Biochemist: What are we starting from?

Structural biologist: A nanobody against a yippee-like protein from flowering plants. The structures and binding outcomes here all come from computation, with nothing measured at the bench.

Biochemist: The target sequence is: MGRLFVITLEGSFYSCKYCKTHLALSKNTVSKTFHCRHGKAYLFDKVVNVTVGEKEERLMITGLHTVVDIFCVGCGSLVGWKYEAAHEESQKYKEGKFILERFKVLGPNGSNYMSSQEPQVGGSDADDA

The starting nanobody is: QVQLVESGGGSVQAGGSLRLSCAASGRTPSIDRVAWFRQAPGKERENVAVIDWEIQEPYYAESVKGRFTISRDNAKNTVYLQMNSLKPEDTAVYYCAAQLNLREGNGNPPRKLYWGQGTQVTVSS

Modelled complex:
Amino acid sequence: MGRLFVITLEGSFYSCKYCKTHLALSKNTVSKTFHCRHGKAYLFDKVVNVTVGEKEERLMITGLHTVVDIFCVGCGSLVGWKYEAAHEESQKYKEGKFILERFKVLGPNGSNYMSSQEPQVGGSDADDA
Amino acid sequence: QVQLVESGGGSVQAGGSLRLSCAASGRTPSIDRVAWFRQAPGKERENVAVIDWEIQEPYYAESVKGRFTISRDNAKNTVYLQMNSLKPEDTAVYYCAAQLNLREGNGNPPRKLYWGQGTQVTVSS
Repeated sequence: MGRLFVITLEGSFYSCKYCKTHLALSKNTVSKTFHCRHGKAYLFDKVVNVTVGEKEERLMITGLHTVVDIFCVGCGSLVGWKYEAAHEESQKYKEGKFILERFKVLGPNGSNYMSSQEPQVGGSDADDA
Repeated sequence: QVQLVESGGGSVQAGGSLRLSCAASGRTPSIDRVAWFRQAPGKERENVAVIDWEIQEPYYAESVKGRFTISRDNAKNTVYLQMNSLKPEDTAVYYCAAQLNLREGNGNPPRKLYWGQGTQVTVSS
């Protein structure tokens, strides 16, 4: 029964590292300069096949945000977060958008992420607690 | 239980300086990320500055860039906010807030946000 409720993406997409469930089209990438604890995080305007956790306030490097964690529907793995609110006006462009932690997902064609090979630049801002 | 204690608030004339401190006590793993917030009467609480132990550049609100400096003293487990060129618009209660990275059971740090009780800053013209 499970896969009958899972959206299948066509083209270039990111998928869950564990169960390969499709998560986001590459064309829906808004920014690749975000960060999480394990390295790069990518901002998307649309992510599919996730469930959301409880709202919580989280102190990001650019200030206080209200977020929900997002979990792969296929395996329950934590794959990133969704911005519900940004408390600073300059950060409100993130509201309603999704972060996928690059370490938690496979890139197009199943490519793995090697965080030690990424630049150590802070990028635009976001980080999990 | 972590507790945050702010100090250094007070009254100064416009153009003056104050240095706020935020000290962590209790069960004290390293504080990994600290922010200063302020709330003026009748206004929403706003972020002023954020410092992280792993990310080199502190973050500052545009209204305070060039005037305020956030810094840390790891030996004292204390974060400071140096406030220079103060303006009447800086009058507010200042709060520090912290999130911890406790080396966690699975690399997932606690996400609980700890708040101090606030310290009043009043800048008169």

How does it sit?

Structural biologist: Numbering each chain sequentially, without an antibody scheme, it covers the target's L59 to L64. Binder R33, A35, F37, Q99 and L113 surround target L59, whose backbone hydrogen-bonds to R33 and Q99. Binder V50, I55 and Y59 lie against target I61, and binder F37 and W115 against target L64. Binder R111 forms salt bridges with target E56 and D69, though it is also near the target's positive R58.

Biochemist: Call the best design so far the parent. Would N101I, in its CDR3, loosen its grip?

Structural biologist: No, the predicted grip tightens, and this mutant becomes the parent. Both side chains only graze target R37, but the pose shifts and binder N108 settles against target L78, so the benefit may be indirect.

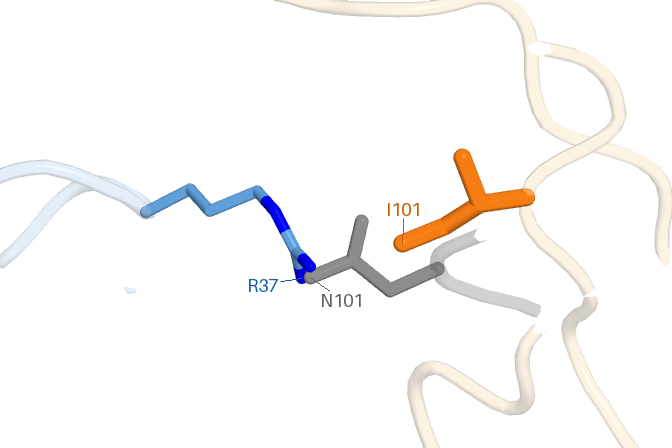
N101I near target R37, with the old side chain gray, the new one orange and target residues blue. Each close-up shows one of several predicted models, with close polar atoms joined by dashes; the description keeps to bonds found in a majority of the models.

Biochemist: Is D52G, in CDR2, a gain-of-affinity change?

Structural biologist: No, predicted affinity is about the same, so the parent stays. Aspartate and glycine alike just brush target I61, suggesting this side chain contributes little. Binder N108 loses its contact with target L78 at no evident cost.

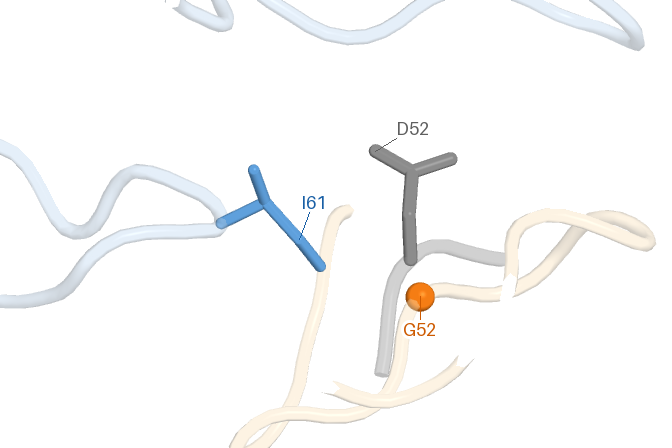
D52G beside target I61.

Biochemist: Would A35V/N106L/G107S/R111I be a stronger or a weaker candidate?

Structural biologist: Far weaker, by prediction, with no reliable pose. In the parent, binder A35 rests on target L59 and binder R111 on target R58, while 106 and 107 contribute little contact. Valine might crowd L59, or the arginine might be missed, but the changes cannot be separated here.

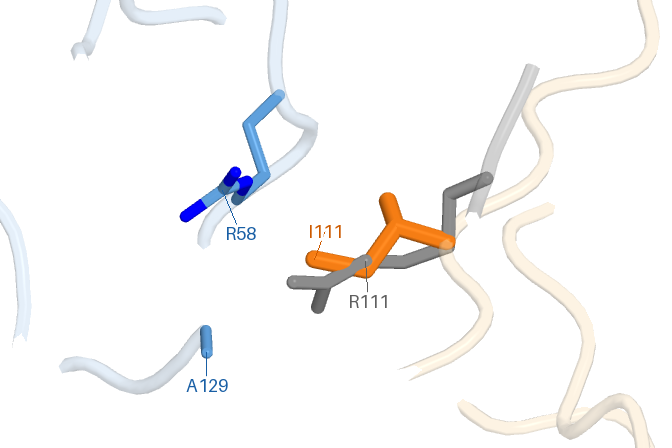
R111I with target R58 and A129.

Biochemist: True or false: V34T/Q56D/I101R/R111N strengthens binding.

Structural biologist: False; predicted binding weakens. Binder 34 and 56 stay peripheral, but R101 puts a positive charge near target R37, a possible repulsion. N111 trades packing on target R58 for a backbone hydrogen bond with target E56. The pose shifts, making some new contacts but taking binder Y59 off target I61.

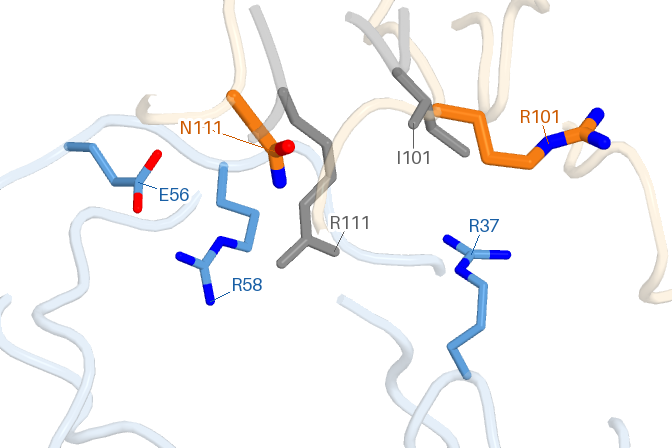
R111N and I101R with target R37, E56 and R58.

Biochemist: Would D52E/N108L lose grip on the target?

Structural biologist: Yes, its modelled grip loosens. The longer E52 now lies against target I61, and L108 meets target L78 as the asparagine did. A carboxylate beside a hydrophobic side chain may be unfavorable, but the contacts don't settle the cause.

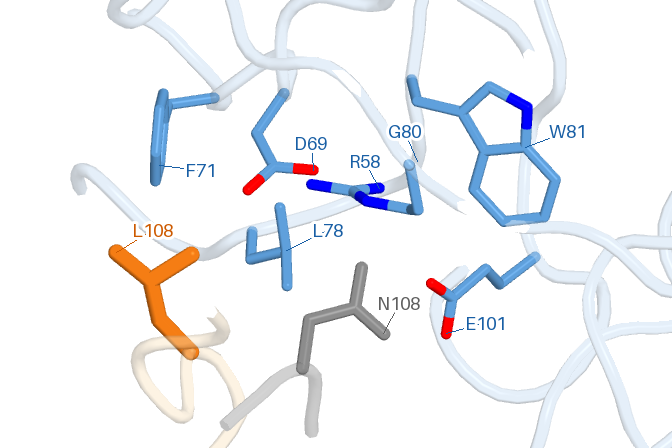
N108L among target residues including D69, F71 and L78.

Biochemist: Does D52W alone gain affinity?

Structural biologist: No, predicted affinity falls sharply, and the binder finds no convincing placement. The aspartate only skims target I61. Since glycine is tolerated here, I infer there is too little room for a large ring.

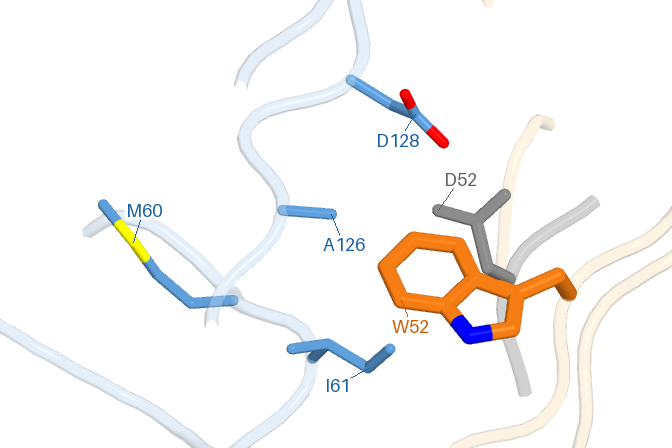
D52W with target M60, I61, A126 and D128.

Biochemist: Is V34T/I101S/P109W/L113R a stronger or a weaker candidate?

Structural biologist: Much weaker in the prediction, without a dependable pose. Binder 34, 101 and 109 hardly reach the target in the parent, whereas L113 sits on target L59. A charge at that hydrophobic contact is my main suspect, though it isn't isolated.

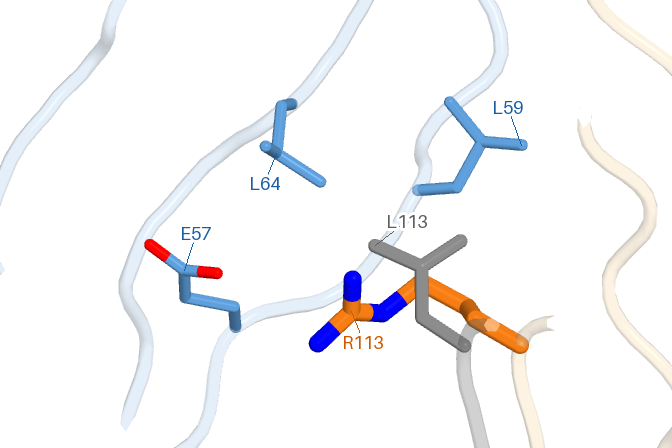
L113R with target E57, L59 and L64.

Biochemist: True or false: D52G/Y59D/Q99L/G107S improves binding.

Structural biologist: False; computed binding is far weaker and the pose becomes uncertain. D52G is neutral alone, and binder G107 is marginal to the interface. Y59D replaces a ring lying on target I61 and T62 with a charge, and Q99L removes the amide that bonds to target L59's backbone. Either could be costly.

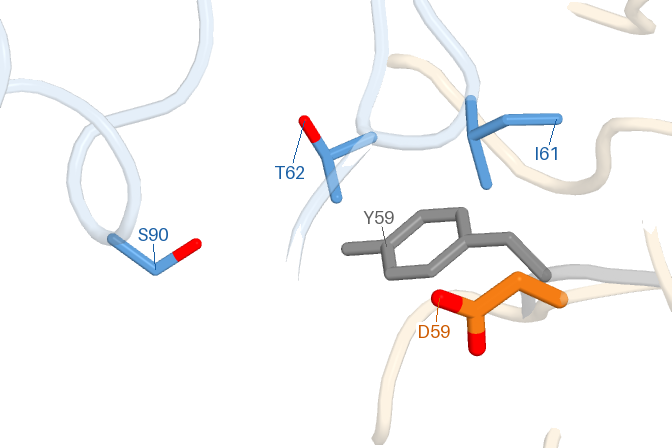
Y59D, laid onto the parent's pose, with target I61, T62 and S90.

Biochemist: Would R33K/G107Q loosen the grip?

Structural biologist: No, it is predicted to tighten, and both changes carry into the new parent. In CDR1, K33 still lies along target L59, M60 and I61, without arginine's hydrogen bond to the L59 backbone. Binder 107 goes from grazing target H38 to grazing K104, and binder R45 loses a backbone bond with target H87. These contacts don't explain the gain, but the hydrogen bond from 33 seems dispensable.

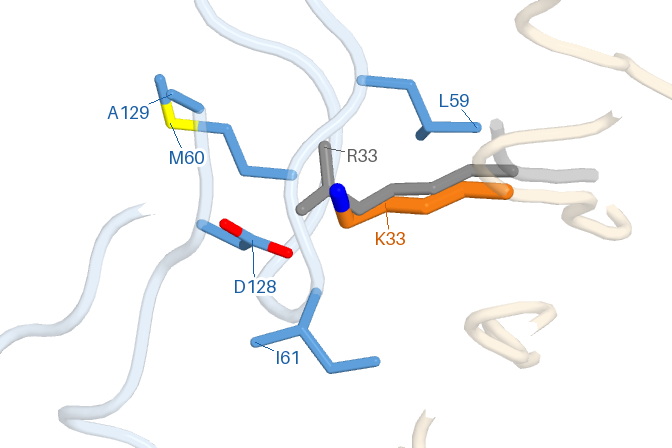
R33K with target L59, M60, I61, D128 and A129.

Biochemist: Is V50I/Q99H/N108Y/P109Y a gain in affinity?

Structural biologist: No, expected affinity drops. Binder I50 reaches target L59 as well as I61, and H99 keeps the backbone bond while adding contact with target R58. Neither tyrosine engages steadily, however, so N108's hydrogen bond to target D69 and packing on L78 disappear. The pose moves, and binder K33 and Y59 leave target I61. The added bulk may disturb the fit.

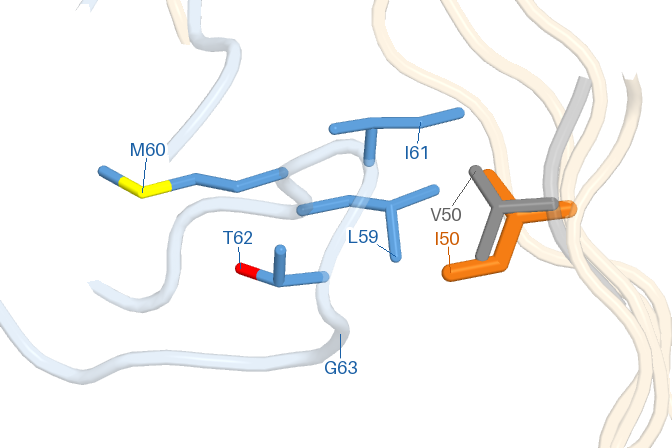
V50I beside target L59 through G63.

Biochemist: Would I55E/L113F make a stronger or a weaker candidate?

Structural biologist: A far weaker one, as modelled. Binder 55 loses only a glancing contact with target Q120, while F113 touches target L64 as well as L59. The contacts alone don't account for such a drop; the ring may fit poorly, or the new negative charge may be unwelcome.

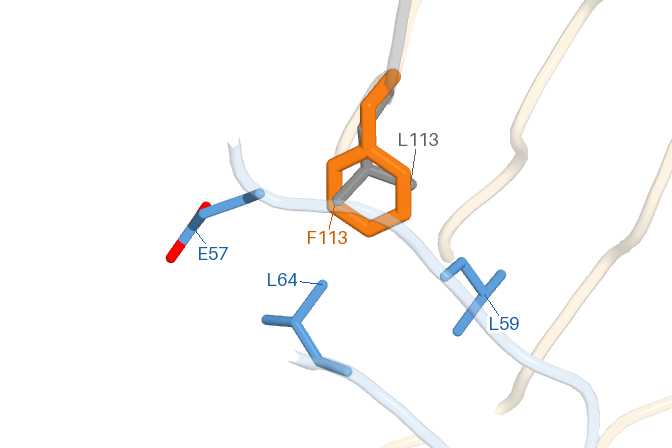
L113F with target E57, L59 and L64.

Biochemist: True or false: V34F/V50F/I55R/R111Y strengthens binding.

Structural biologist: False; predicted binding is much weaker. Binder F34 and R55 make no lasting contact, F50 spans target L59 and I61, and Y111 lies against target R58 and A129. The pose shifts, separating binder K33 from target I61 and binder A35 from target L59. Large rings may be displacing the central contacts.

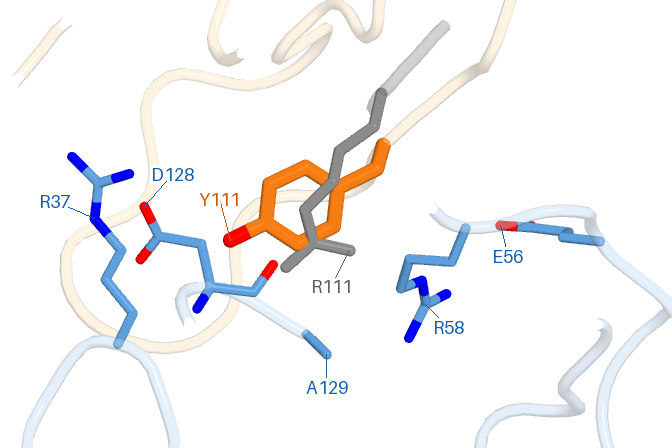
R111Y with target R37, E56, R58, D128 and A129.

Biochemist: Would V34Y/R111K lose grip?

Structural biologist: Yes, the computed grip slackens. Binder 34 still only brushes target L59. K111 leaves target R58 for the target's C-terminus, forming a salt bridge with D128 and a hydrogen bond to A129's backbone. A chain end may be a poor anchor, though the tyrosine could also be responsible.

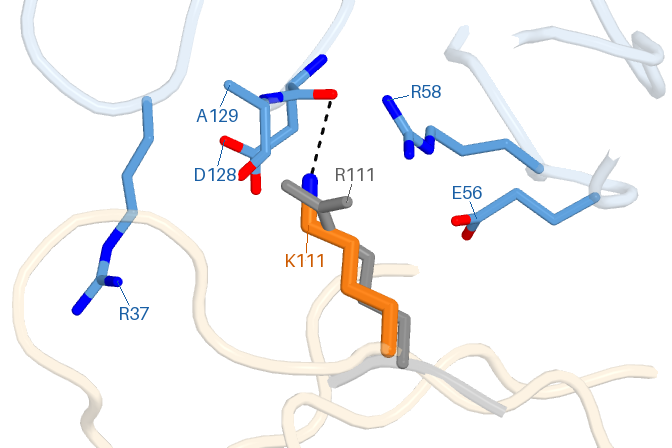
R111K with target R37, E56, R58, D128 and A129.

Biochemist: Does P29L/I55R/Y59H/P110R gain affinity?

Structural biologist: Yes, predicted affinity improves, and the whole set passes to the new parent. Binder H59 rests on target I61 as the tyrosine did. L29, R55 and R110 have no steady target contact, and binder N108 loses its bond to target D69. Replacing prolines might let the loops settle differently, but no contact explains the gain and no single change can take credit.

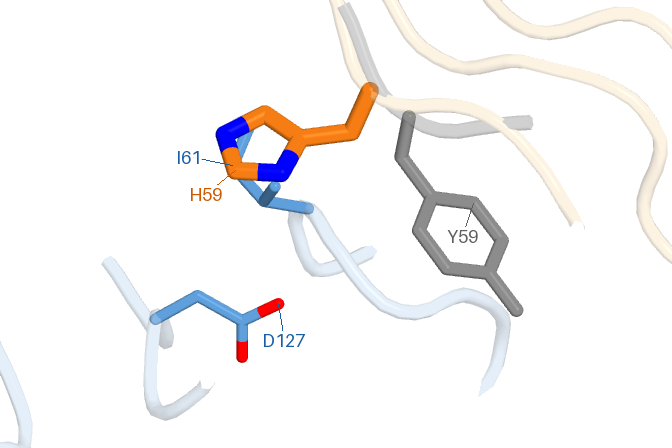
Y59H with target I61 and D127.

Biochemist: Is L113D by itself a stronger or a weaker candidate?

Structural biologist: Far weaker, the prediction says, with no trustworthy pose. Binder L113 now covers both target L59 and L64. Aspartate is shorter and charged, so it would probably forfeit that packing and shed water with nothing to compensate its charge.

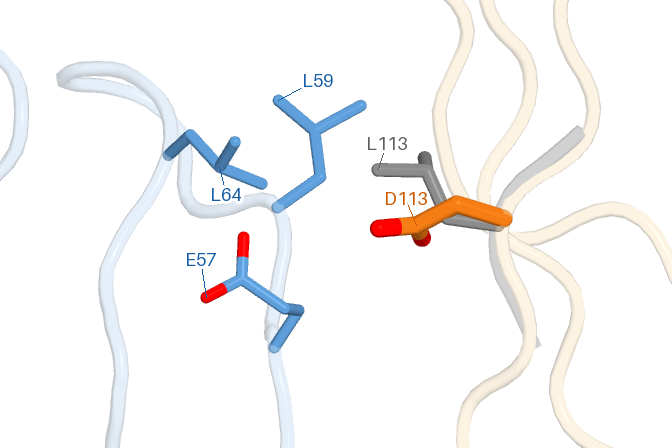
L113D, laid onto the parent's pose, with target E57, L59 and L64.

Biochemist: True or false: R55L/R103E/N108Y/R111K improves binding.

Structural biologist: False; modelled binding weakens. Binder 55 stays clear of the target, R103E removes a like-charge pairing with target R37, and Y108 packs against target F71 and L78. But K111 again turns to target A129, abandoning the parent's salt bridge with target E56 and its packing on R58. That loss may outweigh the rest.

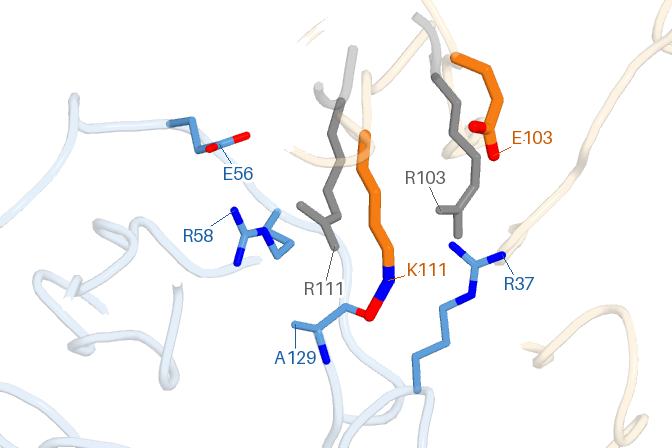
R111K and R103E with target R37, E56, R58 and A129.

Biochemist: Would R111I alone loosen the grip?

Structural biologist: Yes, it is predicted to loosen. Isoleucine keeps the packing on target R58 and removes the like-charge pairing, but cannot form a salt bridge with target E56. Since lysine doesn't make that bridge either, arginine's reach and guanidinium group seem to matter beyond charge alone.

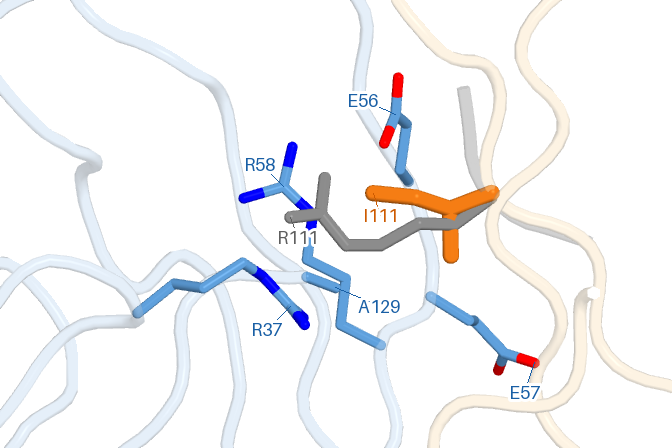
R111I with target R37, E56, E57, R58 and A129.

Biochemist: Is H59I/L113P a gain in affinity?

Structural biologist: No, expected affinity falls steeply. Binder I59 keeps the contact with target I61, but P113 touches target E57 instead of L59 and L64. The pose shifts, and binder R111 gains a salt bridge with target D69. Losing the leucine is the likelier cause, given the other changes at 113.

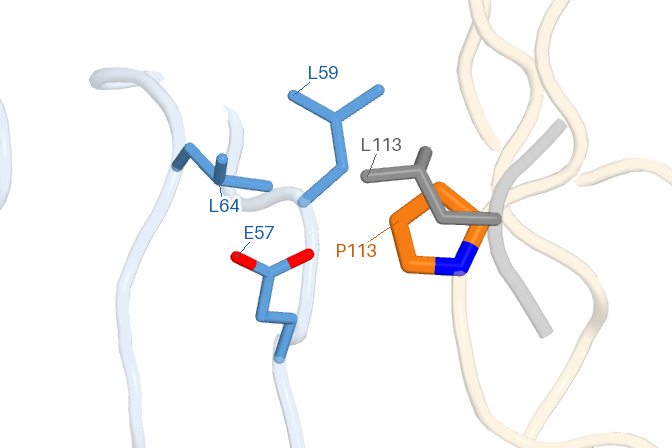
L113P with target E57, L59 and L64.

Biochemist: Which design is best overall?

Structural biologist: The one carrying P29L/R33K/I55R/Y59H/N101I/G107Q/P110R. It is predicted to bind far better than the start, with moderate confidence in the interface.

Its sequence is: QVQLVESGGGSVQAGGSLRLSCAASGRTLSIDKVAWFRQAPGKERENVAVIDWERQEPHYAESVKGRFTISRDNAKNTVYLQMNSLKPEDTAVYYCAAQLILREGNQNPRRKLYWGQGTQVTVSS

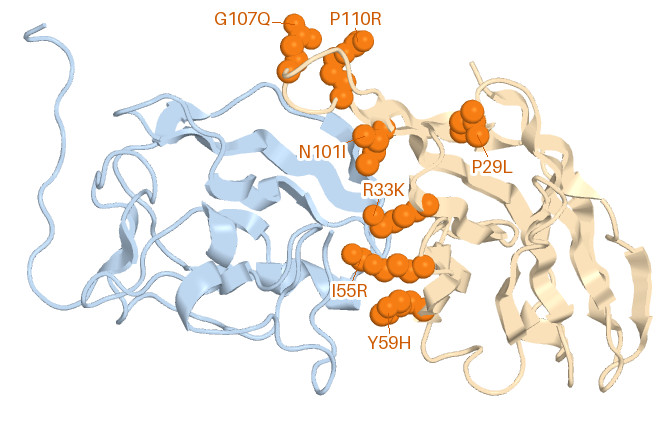
The final complex, with the target pale blue, the binder pale orange and side chains that differ from the start as orange spheres.

Biochemist: So what does this target want from a binder?

Structural biologist: The predictions favor a close, largely hydrophobic fit around target L59, I61 and L64. Keep leucine at binder 113, since every mutant replacing it fares far worse, whether with a charge, an aromatic ring or proline. The best design also retains small A35 and aromatic F37 against target L59, with K33, compact V50 and the H59 ring against target I61.

Among polar contacts, it keeps binder Q99 bonded to target L59's backbone, and backbone bonds from binder R45 and N47 to target H87 and E88. At binder 111, the predictions prefer arginine, which can pair with target E56 despite nearby R58.

Avoid tryptophan at binder 52, and be wary of extra bulk at 35 and 50 or an acid at 59, though those appear only in combinations. The predicted gains come from conservative swaps and peripheral changes that preserve the central packing.